# Minibinder design review: guanylate kinase

The target was guanylate kinase from Bdellovibrionota.

Target sequence: MSKLVVISAPSGGGKTTLCERLLRDFAGKLVLSISTTTRAPRGREQNGVEYHFVSKAEFEKGIQDHRFAEWALVHGNYYGTSRTVIEKCFEQGKSVLLDIDVQGAESLRKAYPRECFRIFIAPPSLAHLESRLRHRGTDSEETIQKRLKNARDEMEHAPRFDRIVVNDQLDHAYAELKEVVSHLLTEKNG

Starting binder: QSSSSEEWEGLSPEEREELRRRLFRELTEEFAEHLKELRKEKGKISEEDAERALRNFQRQAKRQLEPAPNEDSLRRVGRMFVNFYRELQ

Modelled complex:
């Protein structure tokens, strides 16, 4: 049975690496959902690879026609998850991985209540997350405080997820995540 | 460590169900004691929030124990909840 595997994490929570490992280890069974956006391609980005790039008018028509399972307006550009993209993957017998924020995760649960399984990747504490962000050395104090505030807000939604995976050590968190996804993809009615 | 999950594979269906029930009770009681301790720390958690945290933990415990138990993972979730409420309040 095809699943919609939805992963959310606060910024700095290691979500990108975990998702990349999942796609590698479950190649042939799990594919990344390619989002649709109205922003212009950057650098060498190509339509259908990083995003489906569409006009604002096309996106807004898609909203009216209920073609998006979720969407948001971010800094003047739309981003959304196409129902057609998801359902085409399901017709091919594949499950779909989505890397999305907590609001998008809730929208996907409502749109696909039987297929959707939401996983929240949590730090062991906000203090641990702060230490991680500071060790990167790339963010200003203002940026770090904004990320921590956003993380606090996102952490309040974690209990509503179907599974929480605590990421203290990446390899251990991935081993747990891989086990969860393996069970989801084997059609177990248990 | 994940010793409970390794023992799991050697158990009958009946033994697996008994292990799930035992772990659910034990881990829920352990977490409830942490919430009681947190409640004694002035201003850290209200009674309503503690009851909600307990229900949220039990929901996660049911979900996590269904495929195969991982005691250490569920304890990490409990500690994360306690840390979050301590840091938020």
């Amino acid at each position: 049975m095809s699943k919609l595997v939805v992963i959310s994490a606060p910024s700095g929570g290691g979500k990108t690496t975990l998702c990349e490992r999942l796609l590698r280890d479950f190649a042939g069974k799990l594919v990344l959902s390619i989002s649709t956006t109205t922003r212009a391609p950057r650098g060498r980005e190509q339509n259908g690879v990083e995003y489906h790039f569409v006009s604002k008018a096309e996106f807004e028509k898609g909203i009216q026609d209920h073609r998006f399972a979720e969407w948001a307006l971010v800094h003047g550009n739309y981003y959304g998850t196409s129902r057609t993209v998801i359902e085409k993957c399901f017709e091919q017998g594949k499950s779909v991985l989505l890397d999305i924020d907590v609001q998008g995760a809730e929208s996907l649960r409502k749109a696909y209540p039987r297929e959707c399984f939401r996983i929240f990747i949590a730090p062991p504490s906000l203090a641990h997350l702060e230490s991680r962000l500071r060790h990167r050395g790339t963010d200003s104090e203002e940026t770090i405080q904004k990320r921590l505030k956003n993380a606090r807000d996102e952490m309040e939604h974690a209990p509503r997820f179907d599974r929480i995976v605590v990421n203290d050590q990446l390899d251990h968190a991935y081993a747990e995540l891989k086990e969860v996804v393996s069970h989801l993809l084997t059609e177990k009615n248990g | 460590q994940s010793s409970s999950s390794e023992e799991w594979e050697g158990l009958s269906p009946e033994e697996r169900e008994e292990l799930r029930r035992r772990l659910f009770r034990e881990l829920t009681e352990e977490f409830a004691e942490h919430l009681k301790e947190l409640r004694k720390e002035k201003g850290k958690i209200s009674e309503e929030d503690a009851e909600r945290a307990l229900r949220n933990f039990q929901r996660q415990a049911k979900r996590q124990l269904e495929p195969a138990p991982n005691e250490d993972s569920l304890r990490r979730v409990g500690r994360m909840f306690v840390n979050f409420y301590r840091e938020l309040q």

All structures and binding effects described here were computed rather than measured.

## F24Y

Once F24Y was introduced, the predicted interaction with the target strengthened. Neither phenylalanine nor tyrosine made a lasting target contact at this position in binder helix 1, so the contacts did not explain the gain. This variant became the current lead.

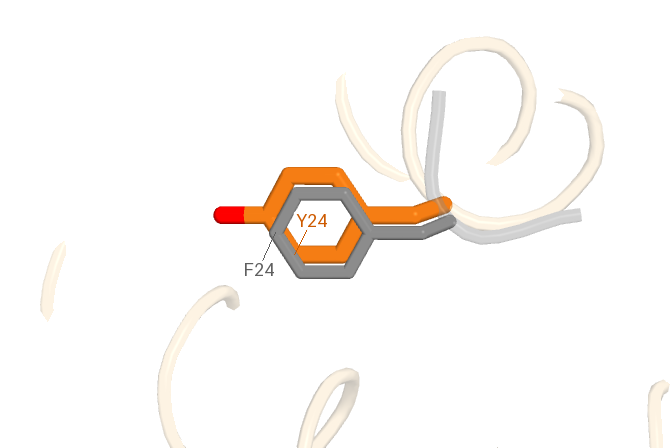
F24Y, with the old side chain gray and the new one orange; target residues, otherwise blue, are too distant to appear. In every panel, a dashed line is a polar contact in that particular model; the description keeps to bonds found in a majority of the models.

## E29M

Engineered into the current lead, E29M left predicted binding about the same. This helix 1 position stayed off the target with either side chain, although binder Q64 gained a hydrogen bond to target R163. The substitution was not kept.

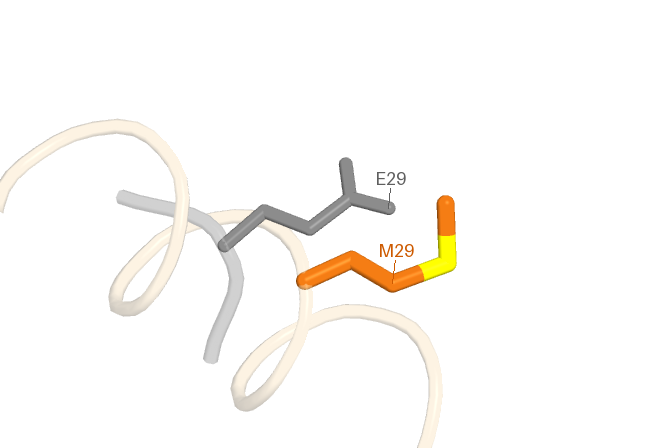
E29M, with no target residue near enough to draw.

## S73R+M80R

With S73R+M80R introduced, computed affinity fell sharply. In binder helix 3, S73 had hydrogen-bonded to target E176, while M80 had nestled against target A122, P124, M155 and I164. The variant could not be placed reliably and was dropped. A charge in that nonpolar patch was a plausible cause, but neither substitution was tested alone.

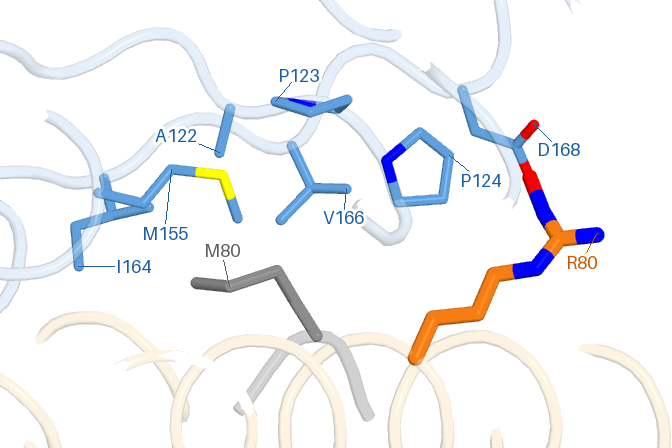
M80R among target A122, P124, M155, I164 and V166.

## E29M+Q60K

E29M+Q60K was predicted to impair binding severely. Binder Q60, in helix 2, had hydrogen-bonded to the backbone of target F161 and rested against target I164. No dependable binding arrangement remained, and the pair was discarded. Since E29M alone had been neutral, suspicion fell on the lysine.

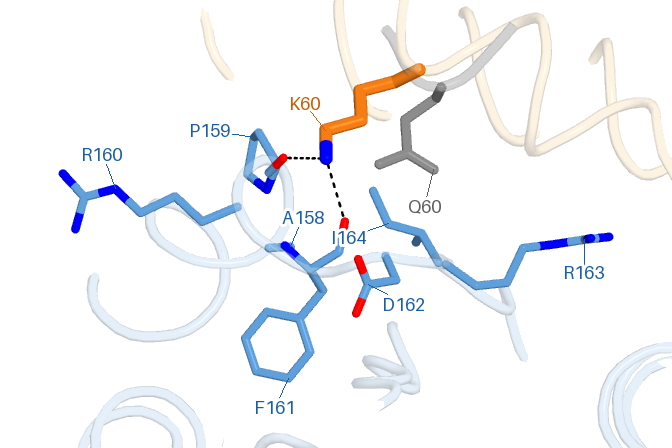
Q60K beside target F161, D162, R163 and I164.

## R63Y+E87W

Once R63Y+E87W was introduced, the modelled interaction weakened greatly. Binder R63 in helix 2 had touched target D162 and hydrogen-bonded to the target F161 backbone. Binder E87 in helix 3 had bonded to the backbone of target L126 and A127. Bulky rings may have disrupted either polar attachment, but the variant's placement was too uncertain to tell. The current lead stood.

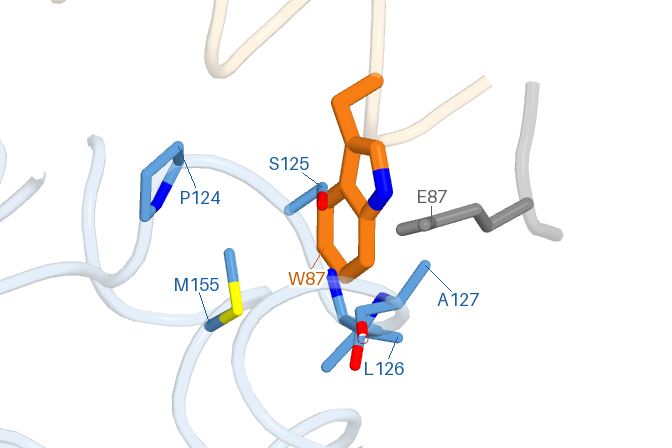
E87W laid onto the earlier pose, near target S125, L126 and A127.

## S73T+F81Q

Built into helix 3 of the current lead, S73T+F81Q loosened predicted binding considerably and was rejected. Binder T73 kept the hydrogen bond to target E176 and added packing there. Binder F81 had lain against target P159 and I164, whereas Q81 held no stable contact. Losing that hydrophobic ring was the likelier cause, though it was not isolated.

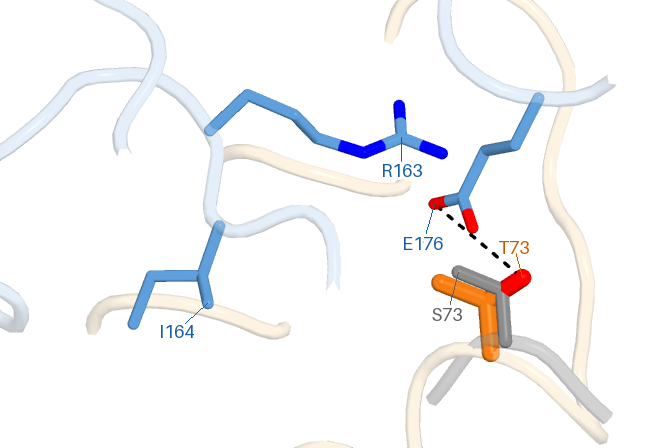
S73T with target R163, I164 and E176.

## Q60K

With Q60K introduced alone, expected affinity fell steeply, and again no reliable complex emerged. The lysine was therefore sufficient for the loss and was not retained. Unlike glutamine, it cannot accept a hydrogen bond through its charged side chain, and it may have been repelled by nearby target R163.

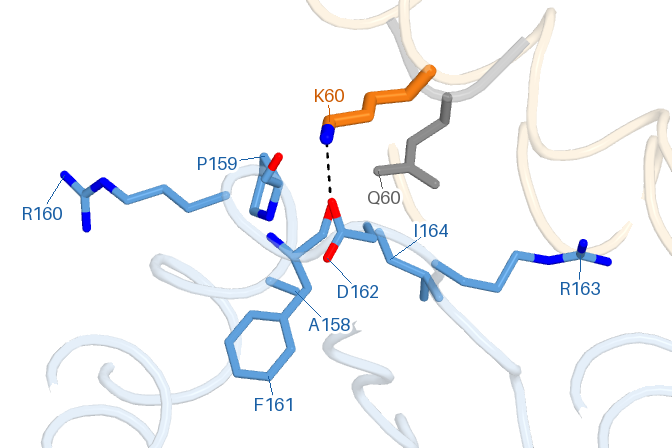
Q60K alongside the target stretch from A158 to I164.

## M80I+L88R

M80I+L88R probably impaired binding, with a large predicted loss. In binder helix 3, I80 touched target P124 and V166 but gave up methionine's contacts with A122, M155 and I164, suggesting that a branched side chain reached less of the patch. Binder L88 had leaned on target R152, while R88, now sharing its charge, only grazed R152 and E156. Binder F84 and E87 also lost packing against target L126 and S125, respectively. Either substitution could have been responsible, and neither was kept.

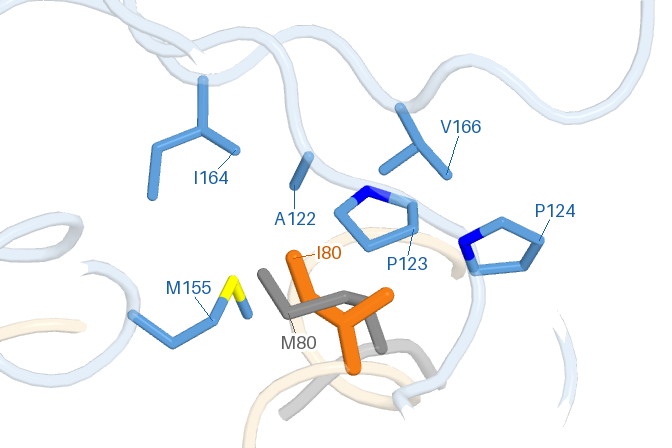
M80I against target A122, P124, M155, I164 and V166.

## Q60E+R63K

Once Q60E+R63K was introduced, the predicted interaction persisted essentially unaltered. In binder helix 2, E60 lay against target R163 and I164, bonding to the I164 backbone instead of F161. Binder K63 preserved arginine's contacts and added a bond to the target P159 backbone, and binder Q64 gained one to target R163. These rearrangements brought no net benefit, so the current lead remained.

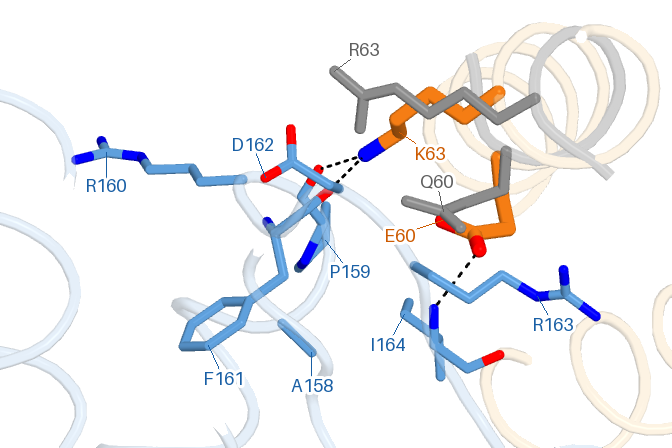
Q60E+R63K near target P159, F161, D162, R163 and I164.

## Q64K

Engineered into the current lead, Q64K greatly loosened modelled binding. Binder Q64 in helix 2 had rested on target R163 and hydrogen-bonded to the target I164 backbone. The variant had no trustworthy placement and was dropped. As at position 60, replacing a neutral amide with a positive charge near target R163 may have been unfavorable.

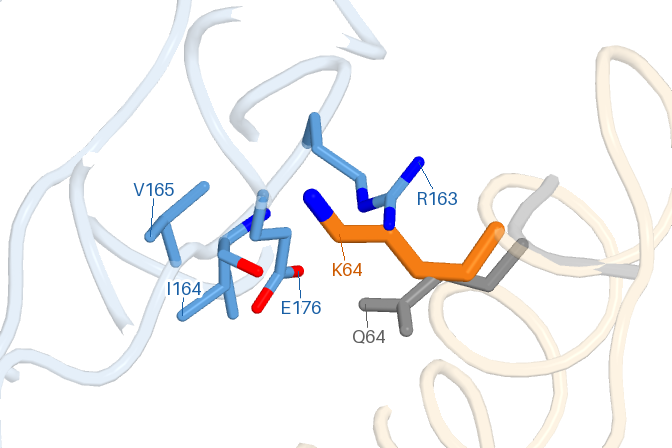
Q64K laid onto the earlier pose, with target R163, I164, V165 and E176.

## R76E+F84W

With R76E+F84W introduced, predicted affinity dropped heavily. In binder helix 3, R76 had formed a salt bridge with target E176, and F84 had fitted among target L126, R152, M155 and E156. Charge reversal could have created repulsion, and the larger indole could have crowded its site. Without a reliable complex both remained conjecture, and the pair was set aside.

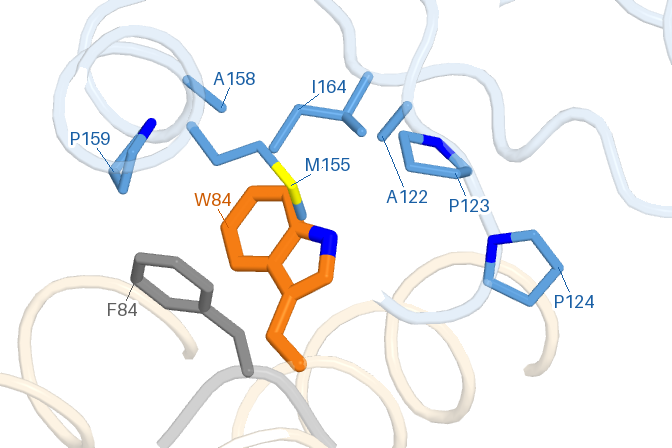
F84W laid onto the earlier pose, near target P124, M155, A158 and P159.

## E29M+P69F

E29M+P69F was predicted to improve binding greatly, and the variant became the current lead. The binder shifted, bringing helix 1 onto the target. Its M29 settled against target P159, and its R21 reached target F117 and the C116 backbone, although its E17 approached the like-charged target E187. In helix 2, binder N56 left target P159, and binder Q60 left target F161 and I164.

Binder F69, in a loop, made no persistent target contact, just like the proline before it. Because E29M alone had been neutral, P69F appeared necessary, perhaps because removing proline freed the loop to rearrange. Whether it would have sufficed alone was not tested.

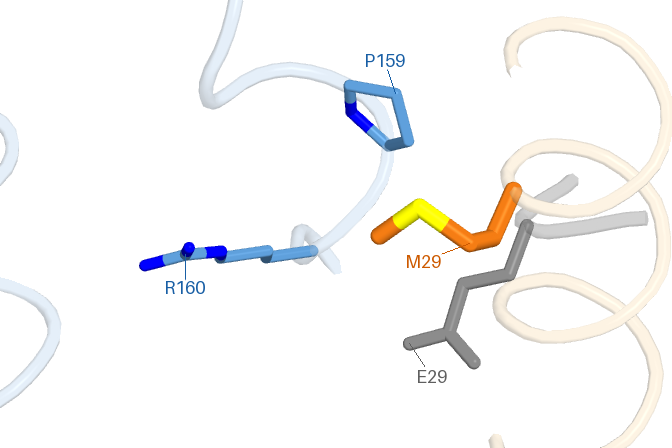
E29M near target P159 and R160, with the old binder laid onto the new pose.

## E14A+F84A

Once E14A+F84A was introduced, the computed interaction weakened drastically. The alanines removed a salt bridge between binder E14 in helix 1 and target R114, along with the helix 3 ring that had covered target L126, R152, M155 and E156. Either loss could explain why the variant found no convincing placement. It was not carried forward.

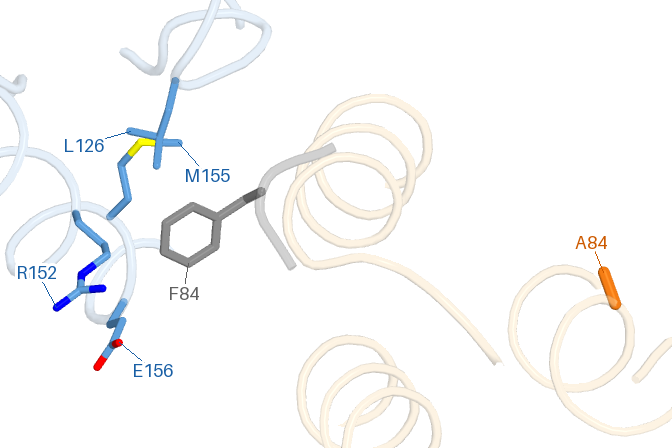
F84A laid onto the earlier pose, among target L126, R152, M155 and E156.

## Y24T

Placed in the current lead, Y24T loosened predicted binding substantially and was rejected. Since the shift, binder Y24 had lain across target D162 and R163 and hydrogen-bonded to the I164 backbone. Threonine kept none of these contacts, presumably because it was too short. Binder R21 also lost its bond to target C116, and new packing between binder A32 and target P159 did not compensate.

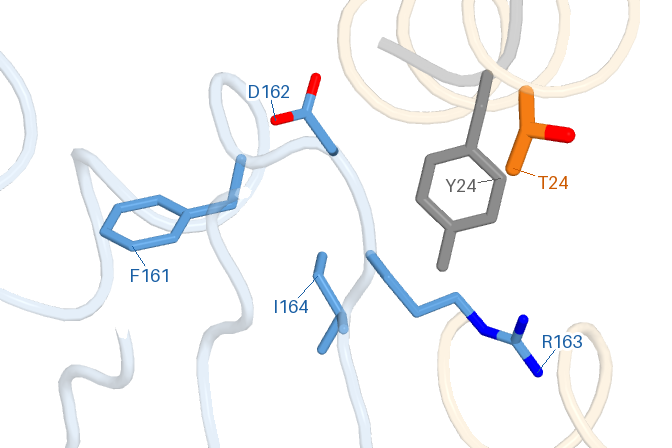
Y24T facing target F161, D162, R163 and I164.

## R25F+S73Y

With R25F+S73Y introduced, modelled affinity fell. In helix 1, binder F25 still touched target R160 and F161 and removed a like charge near R118, but replaced the salt bridge to D162 with packing. Binder Y73 exchanged serine's bond to target E176 for contact with R163 and a bond to the I164 backbone, both also partners of binder Y24, which lost its packing on target D162. The forfeited polar interactions may have outweighed the new packing, though the substitutions were not separated. Neither was kept.

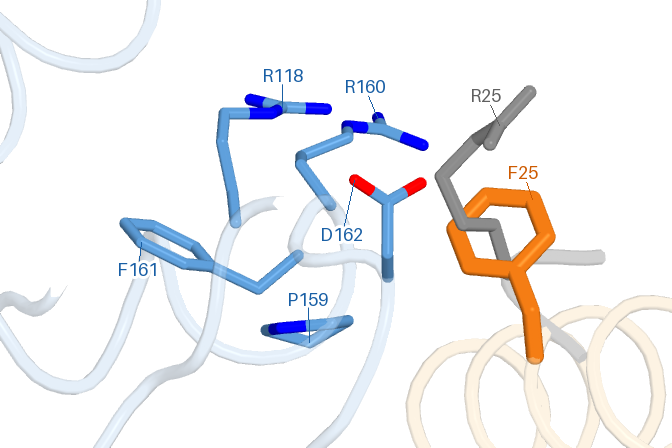
R25F beside target R118, R160, F161 and D162.

## E18I+R21V

E18I+R21V probably made little difference to binding, according to the prediction. In helix 1, binder E18 had only brushed target R114, and I18 held no contact. Binder V21 gave up arginine's interactions with target C116 and F117 and touched D162 instead, suggesting that those interactions were replaceable. The current lead was unchanged.

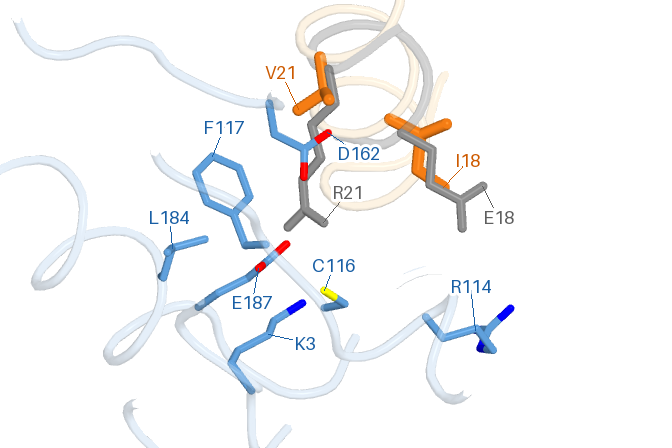
E18I+R21V near target R114, C116, F117 and D162.

## The resulting design and what the predictions favored

The best design carried F24Y+E29M+P69F. It was predicted to bind far better than the starting binder, with a confidently modelled interface.

Final binder: QSSSSEEWEGLSPEEREELRRRLYRELTMEFAEHLKELRKEKGKISEEDAERALRNFQRQAKRQLEPAFNEDSLRRVGRMFVNFYRELQ

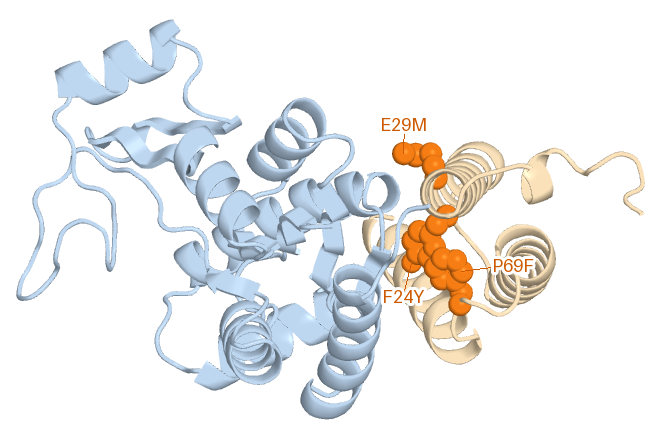
The final complex, with the target pale blue, the binder pale orange and side chains differing from the start as orange spheres.

The predictions favored an interface carried by binder helices 1 and 3. Helix 3 supplied hydrophobic packing: flexible M80 against target A122, P124, M155 and V166, aromatic F81 against target A158, P159 and I164, and F84 and L88 near target R152. Polar attachments flanked these, from small S73 to target E176 and from N83 and E87 to the target backbone at P124, L126 and A127. Substitutions in this helix all came in pairs, so its individual preferences remained inferences.

On helix 1, the clearest preference was for tyrosine at 24, long enough to cover target D162 and R163 and bond to I164. The favored arrangement also paired acidic E14 with target R114, basic R25 with target D162 and nonpolar M29 with target P159, and had phenylalanine at loop position 69. Binder positions 18 and 21 tolerated aliphatic replacements.

The predictions disfavored shortening binder Y24 and, in the earlier arrangement, lysine at binder 60 or 64 near target R163. They also went against variants that put charge or branching at binder 80, replaced the phenylalanines at 81 or 84, or surrendered the charged side chains at 14, 25 or 87, as well as the variant that reversed the charge at 76.